User: A glutamate on a target loop stands out at this site, met by a serine, an arginine and a lysine from a nanobody. The target is an antibiotic biosynthesis monooxygenase from Enterobacterales.

Target sequence: MSEIKVVALIKAMPEHRAAVDKAVRAMVAPSRSEPGCIQYDLHEEQGHPGAFVFIERWTSEQALKEHMAMSYHDAFLAELEGKLVSLEVKKLTQL

Starting nanobody: QVQLQESGGGLVQAGGSLRLSCAVSGSDISDFIVGWYRQAPGKQREFVASIRSDGSTKYRDSVKGRFTISRDNAKNTVYLQMNSLKPEDTAVYYCNALELKPSSGVLYQLYWGQGTQVTVSS

Predicted starting complex, target first:
């Protein structure tokens, strides 16, 4: 089974940028500690304050499902509820 | 393609009631988190209420006890019942929906509607 690659695109409402910034940063350490996590890197889009990007690699589909089922992942989504302009999380195929 | 359409806005006197609808096309809402937001002139968009797939709800404090969010999965529609309306509730009301697709290539996606005007006269 090949690695699963994911991009997460998160754009905060302007009045919620600080709260969303804190929440996305808090995801990094626990996600990287998961046995199935190969890469979990947080970025901000150049020129777009509050537009965050995660670049992720997981060992398997099961590893990604386990990540999405973690209680801190649920808490993360709950913290973001009501604060976003957009949210999109996609699995990628390398060409 | 998922699309959200709000309806049910209008002009109402203070103390009155309105029921907003958010109809979703292009996907079944049973796994969505659906929310209502509002934006008054010159102000930032603010959260009003949300409902999750398990039926659990959240409300902005200023509307708690006056507004009720509900869902009808058979009609693929979410409602916002607004009672005891006040002039400060005047705003454009938007719905959004967070789609959860764990088996697809798009795991999460947030969609917005176009909005419906609510005007509460004193």

How do they fit together?

Advisor: All structures and outcomes here are computed from models of the interface, not measured. With each chain numbered sequentially, that glutamate is target Glu81, and its partners are Ser50, Arg52 and Lys58 in the binder's CDR2 loop. The binder's CDR3 loop pairs backbone to backbone with a target strand at Leu87, Val89 and Lys91.

User: The first trial makes Lys58→Arg and Val106→Trp in the binder. Lys58 forms a salt bridge with target Glu81, and Val106 rests on target Lys90. What happens?

Advisor: The pair is predicted to bind worse, so the starting design remains the baseline. Trp106 covers target Glu88 and Lys90, but Arg58 only grazes Glu81. The extra packing may not repay the lost salt bridge.

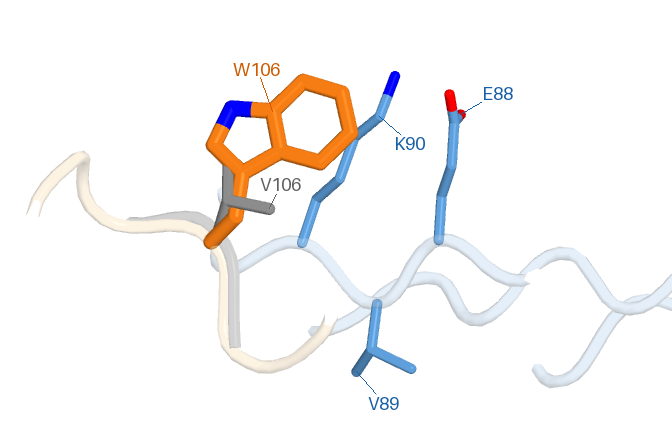
Val106→Trp beside target Glu88 and Lys90, with the old side chain gray, the new one orange and target residues blue. Each close-up shows one of several predicted models, with close polar atoms joined by dashes; a bond that most other predictions lack is treated as absent in the text.

User: What about Leu98→Gly, Gly105→Arg and Leu107→Ile in CDR3? On the target, Leu98 touches Leu87, Gly105 hydrogen-bonds to Lys91, and Leu107 lies against Met68, Val89 and Lys91.

Advisor: Predicted affinity is far lower. Arg105 and Ile107 keep their backbone bonds, but Gly98 loses contact and binder Tyr108 leaves the target's helices. Removing one side chain and branching another near the backbone may disturb the loop's packing.

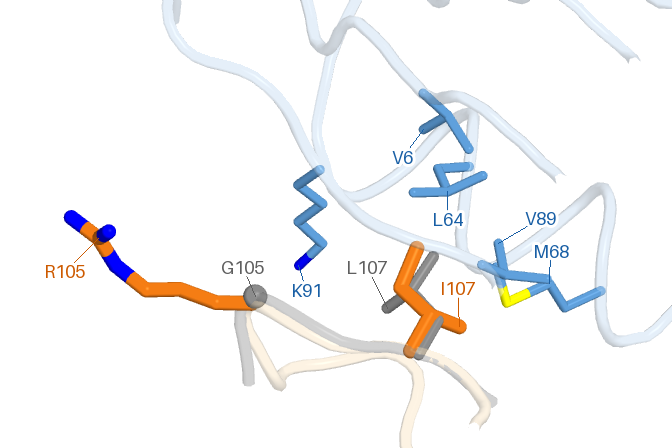
Leu107→Ile and Gly105→Arg near target Met68, Val89 and Lys91.

User: And Pro102→Leu, Leu107→Lys and Leu110→Ala? Pro102 has no lasting contact, Leu107 meets target Met68 and Val89, and Leu110 covers target Ser86 and Leu87.

Advisor: This trial underperforms severely in silico. No reliable binding arrangement emerges, so new contacts are unknown. A charge at a greasy patch and a shortened side chain at 110 are both plausible costs.

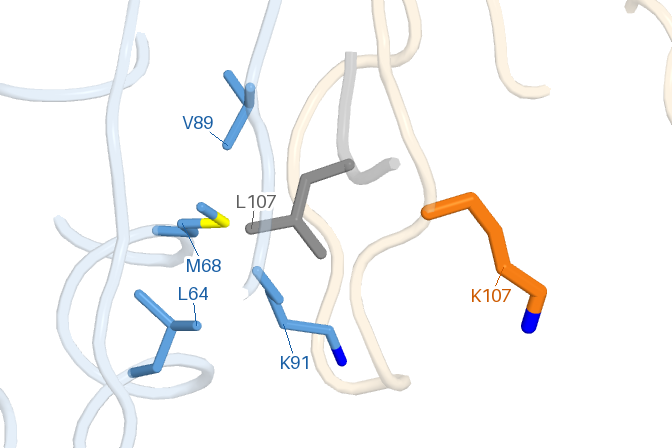
Leu107→Lys with target Leu64, Met68 and Val89.

User: Next come Ile33→Arg and Leu110→Trp. Ile33, in CDR1, brushes target Glu81, while Leu110 sits on the target strand.

Advisor: Together they are predicted to diminish binding greatly. The complex is again too uncertain to interpret. Tryptophan may be too bulky here, though the arginine could also be responsible.

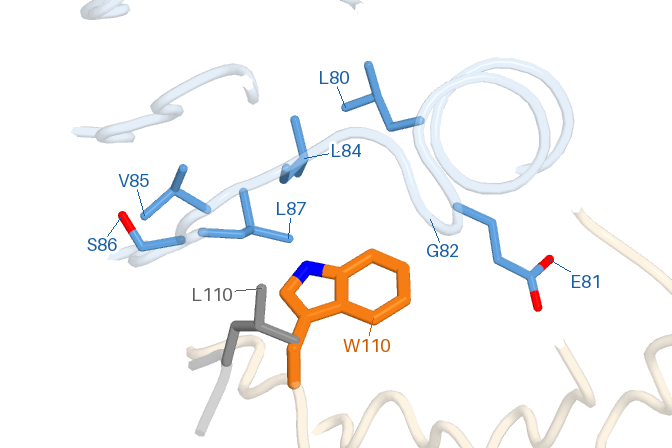
Leu110→Trp with target Leu84, Ser86 and Leu87.

User: How do Ser53→Gly and Tyr108→Leu fare? Ser53, in CDR2, has no stable partner, while Tyr108 touches target Met68, His73, Leu77, Leu87 and Val89.

Advisor: The design outperforms the baseline in silico, and both replacements carry forward. Leu108 keeps target Met68, Leu77 and Val89, including the backbone bond, and binder Lys58 adds packing against Glu81. A smaller hydrophobic side chain may settle more easily between helix and strand, but the glycine's share is unknown.

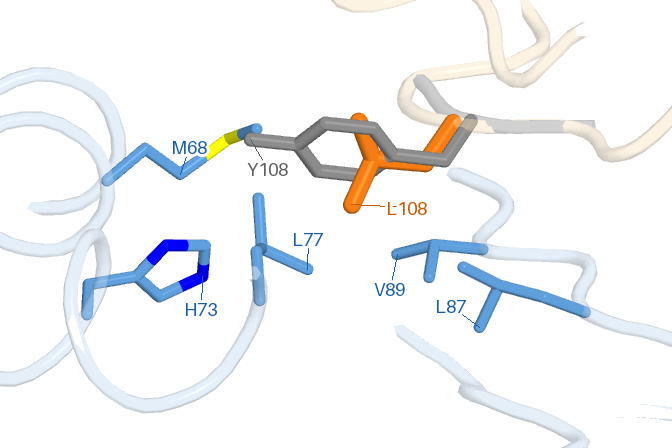
Tyr108→Leu among target Met68, His73, Leu77 and Val89.

User: What of Gly105→Pro, Leu107→Tyr and Gln109→Lys? Gly105 bonds to target Lys91, Leu107 occupies the patch around target Val6, Leu64 and Met68, and Gln109 skims target Leu87 and Glu88.

Advisor: These are predicted to boost binding, and all three join the baseline. Lys109 forms a salt bridge with target Glu88, Tyr107 keeps most of the patch, and Pro105 retains the backbone bond. Binder Pro102 also gains contact with target Met68 and Lys91. Charge pairing and a stiffer loop could both contribute.

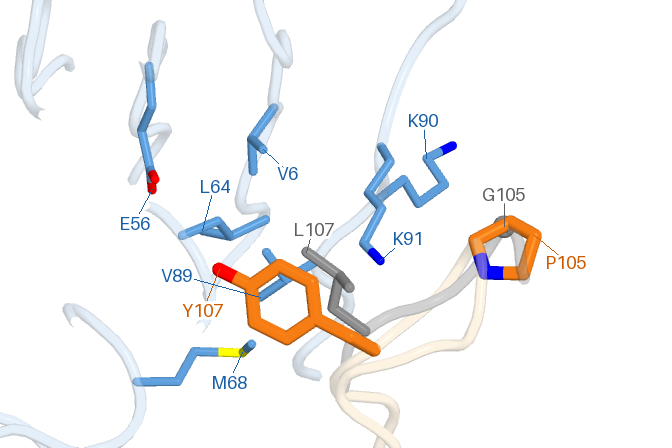
Leu107→Tyr and Gly105→Pro near target Leu64, Met68 and Lys91.

User: Then Leu108→Tyr, Lys109→His and Leu110→His? On the target, Leu108 touches Leu77 and Val89, Lys109 pairs with Glu88, and Leu110 contacts Leu84, Ser86 and Leu87.

Advisor: The combination is predicted to be strongly deleterious. Tyr108 touches more residues but loses its backbone bond to target Val89. His109 trades the salt bridge for a hydrogen bond, and His110 lets go of target Leu84. Broader contact apparently cannot make up for poorer strand pairing.

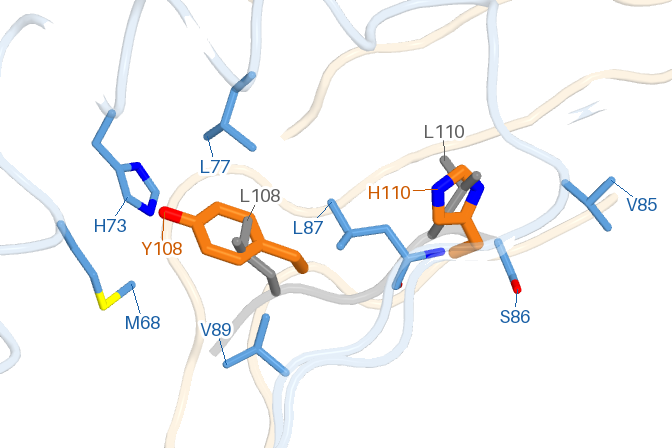
Leu108→Tyr and Leu110→His near target Leu77, Leu87 and Val89.

User: What follows from Ser104→Tyr and Leu110→Ser? Ser104 has a backbone hydrogen bond to target Lys91, and Leu110 nestles against target Leu84, Ser86 and Leu87.

Advisor: Predicted affinity falls sharply. Ser110 still hydrogen-bonds to Leu87 but loses the packing, while Tyr104 disengages and the loop's backbone bonds to Lys91 disappear. Hydrogen bonding at 110 may be insufficient without a hydrophobic side chain.

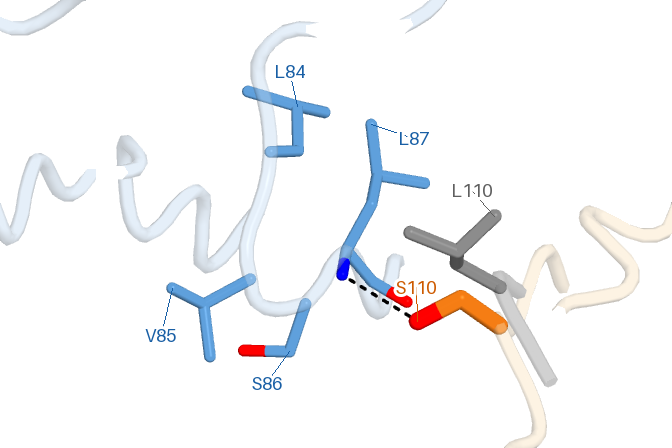
Leu110→Ser beside target Leu84, Ser86 and Leu87.

User: Consider Leu98→Ile, Pro102→Trp and Tyr107→Gln. Leu98 touches target Leu87, and the other two both contact target Met68 and Lys91.

Advisor: This design is predicted to bind far worse. Ile98 keeps its contact, but Trp102 takes over the hydrophobic patch, while Gln107 moves to target Glu88 and Lys90 and loses its backbone bond to Val89. The loop seems to rearrange at the expense of strand pairing.

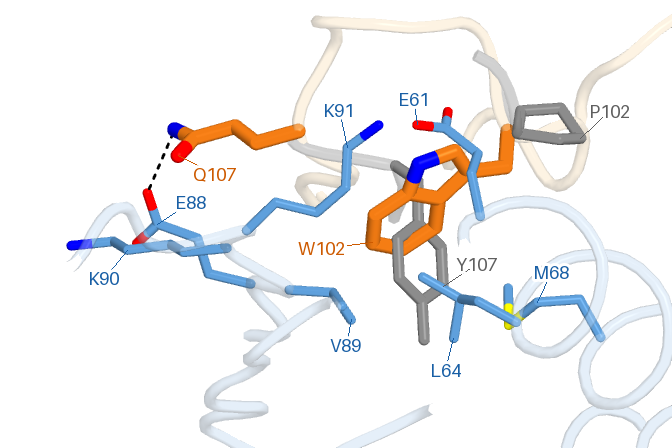
Tyr107→Gln and Pro102→Trp near target Leu64, Met68 and Glu88.

User: And Pro105→Gly, Tyr107→Ile and Lys109→Gln? Their target partners include Lys91, the Met68 patch and Glu88, respectively.

Advisor: It underperforms the baseline by a wide margin in silico. Gly105 and Ile107 hardly reach the target, and Gln109 touches Glu88 without a salt bridge. Both trials with Ile107 fare poorly, hinting that its branching fits badly, though neither isolates it.

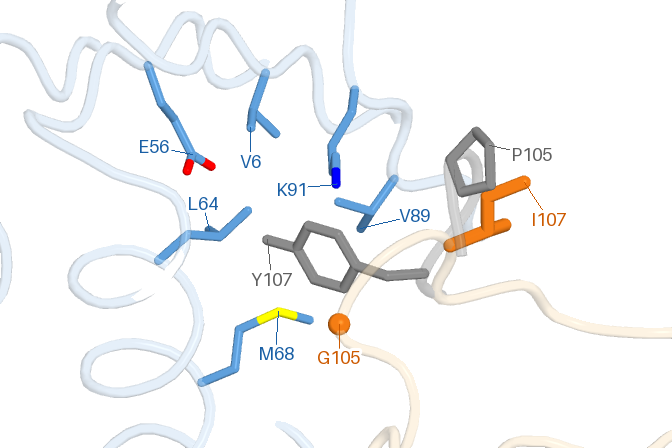
Tyr107→Ile and Pro105→Gly near target Met68, Val89 and Lys91.

User: What about Pro105→Glu and Lys109→His, at the backbone bond to target Lys91 and the salt bridge to target Glu88?

Advisor: They are predicted to diminish binding substantially. Glu105 finds no lasting partner, His109 merely rests against Glu88, and binder Val106 loses its packing. Histidine is mostly uncharged, so it is probably a poor substitute for lysine.

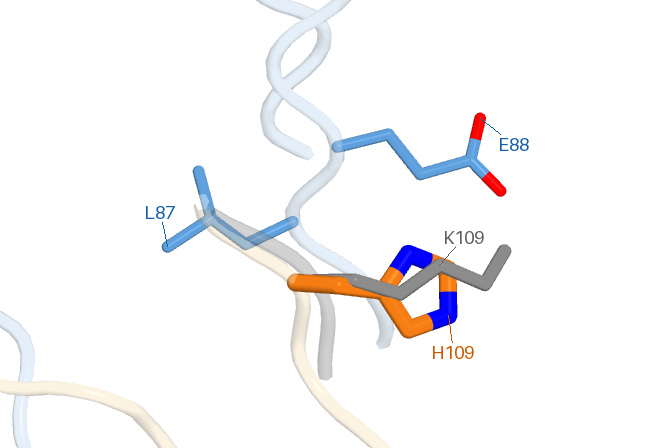
Lys109→His beside target Leu87 and Glu88.

User: How about Ser103→Trp and Lys109→Glu? Ser103 lightly brushes target Glu61, Lys65 and Lys91, and Lys109 pairs with target Glu88.

Advisor: Predicted affinity is much lower. Trp103 only grazes Lys65, and Glu109 puts a negative charge beside Glu88, likely turning attraction into repulsion.

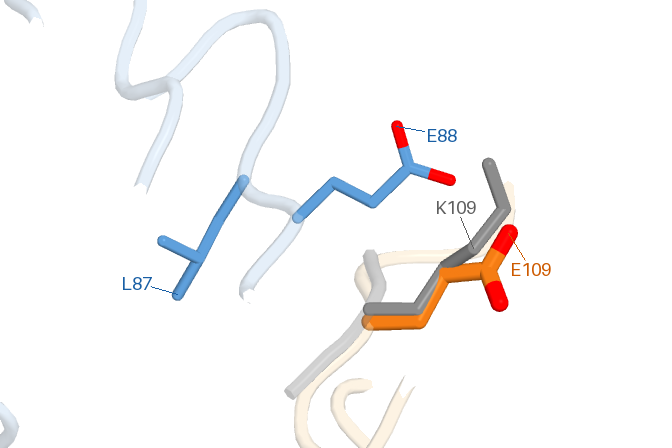
Lys109→Glu beside target Leu87 and Glu88.

User: Next are Ser104→Gln and Leu110→Val. Ser104 bonds to target Lys91, and Leu110 spans target Leu84, Ser86 and Leu87.

Advisor: The pair is predicted to be highly deleterious. Gln104 loses the bond, Val110 keeps only Leu87, and binder Leu98 slips off that same residue. Valine may be too short to fill the space.

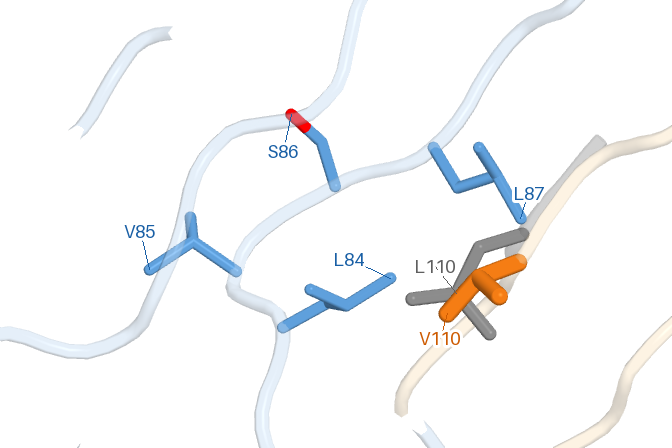
Leu110→Val against target Leu84, Ser86 and Leu87.

User: And Pro105→Glu with Leu110→Ile, where the old residues hold the target strand at Lys91 and Leu87?

Advisor: This trial is predicted to bind worse. Ile110 preserves leucine's contacts, whereas Glu105 loses the backbone bond. Binder Pro102 and Val106 lose contacts as in the earlier Glu105 trial, which points toward the glutamate without clearing the isoleucine.

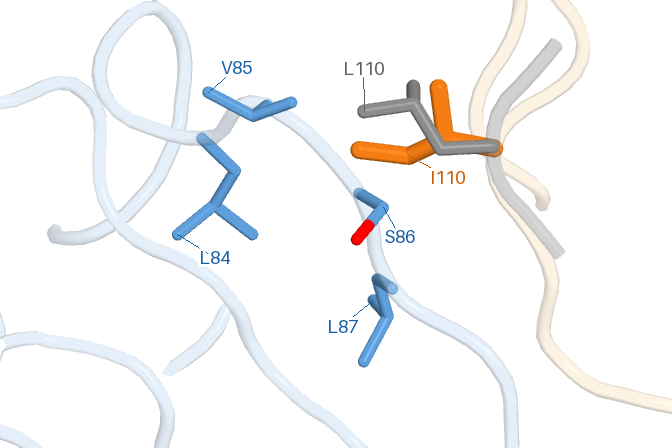
Leu110→Ile against target Leu84, Ser86 and Leu87.

User: What do Phe32→Ala and Tyr107→Leu do? Phe32, in CDR1, has no regular contact, and Tyr107 lies on target Leu64, Met68, Val89 and Lys91.

Advisor: They are predicted to be beneficial and become part of the baseline. Leu107 keeps those contacts and adds target Val6. Binder Leu100, Ser50 and Arg52 gain packing, although Pro102 and Ser104 lose their bonds to Lys91. Leucine may fit the patch more snugly, while no direct contact explains any effect of Ala32.

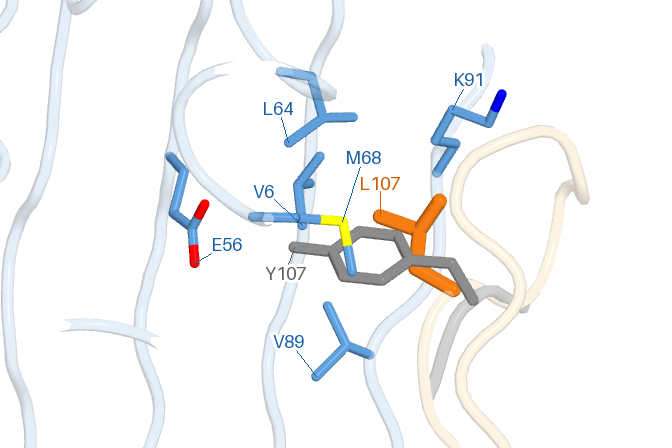
Tyr107→Leu among target Val6, Leu64, Met68 and Val89.

User: What about Pro105→Gln and Lys109→Met? The old residues still engage target Lys91 and Glu88.

Advisor: The design underperforms in silico. Gln105 keeps the backbone bond, and Met109 lies against Glu88 but cannot form a salt bridge. This suggests that lysine's charge matters as well as its length.

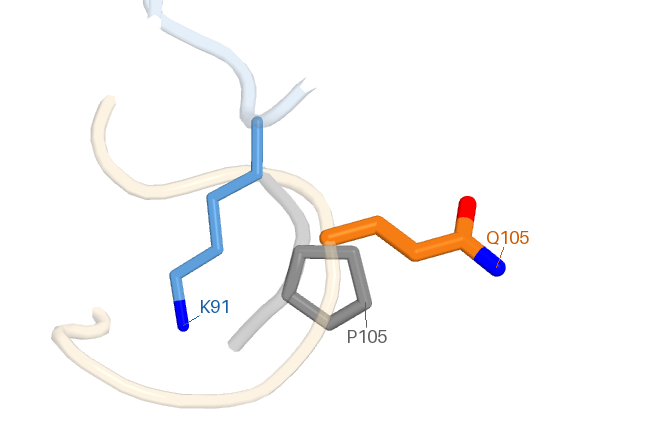
Pro105→Gln beside target Lys91.

User: And Lys58→Thr with Leu107→Met? Lys58 bonds to target Ala78 and Glu81, and Leu107 fills the hydrophobic patch.

Advisor: The pair is predicted to be roughly neutral, so the baseline stands. Thr58 loses contact, while Met107 keeps the backbone bond and most of the packing. Flexible methionine seems to suit the patch, and Lys58 may be dispensable, unless the two effects cancel.

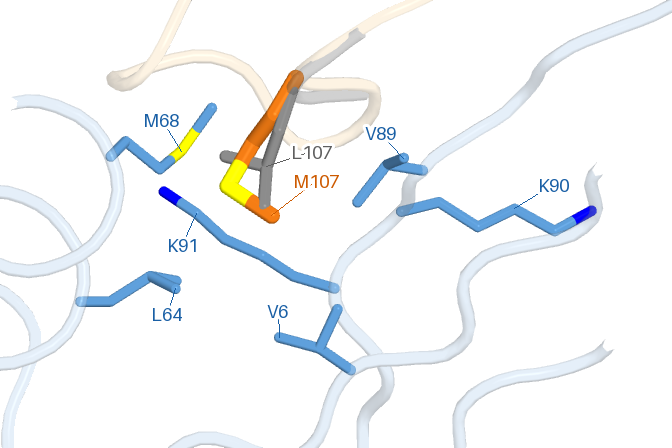
Leu107→Met among target Val6, Leu64, Met68 and Lys91.

User: Which design comes out best, and what does this target want?

Advisor: The best carries Phe32→Ala, Ser53→Gly, Gly105→Pro, Tyr108→Leu and Gln109→Lys, with Leu107 restored. It is predicted to bind far better than the start, with a confidently modelled interface.

Final sequence: QVQLQESGGGLVQAGGSLRLSCAVSGSDISDAIVGWYRQAPGKQREFVASIRGDGSTKYRDSVKGRFTISRDNAKNTVYLQMNSLKPEDTAVYYCNALELKPSSPVLLKLYWGQGTQVTVSS

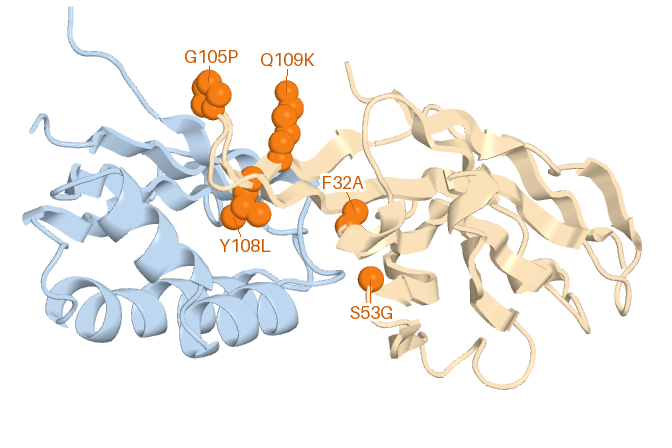
The final complex, with the target pale blue, the binder pale orange and side chains that differ from the start as orange spheres.

Since replacements always come in groups, preferences at single positions are inferences. The predictions favor a CDR3 whose backbone at 105, 107 and 110 pairs with target Lys91, Val89 and Leu87. They favor proline at 105, leucine or perhaps methionine at 107 for the target's Met68 patch, leucine at 108 against target Leu77, lysine at 109 opposite target Glu88, and leucines at 98 and 110 over target Leu87.

Around that core, binder Ser50 and Arg52 supply polar partners for target Glu81, and the framework aromatics Tyr37, Phe47 and Trp112 cover target Met13 and Gly82. The predictions disfavor glutamate at 105 or 109, isoleucine, lysine or glutamine at 107, and small, polar or very bulky residues at 110, along with added contact that comes at the cost of strand pairing.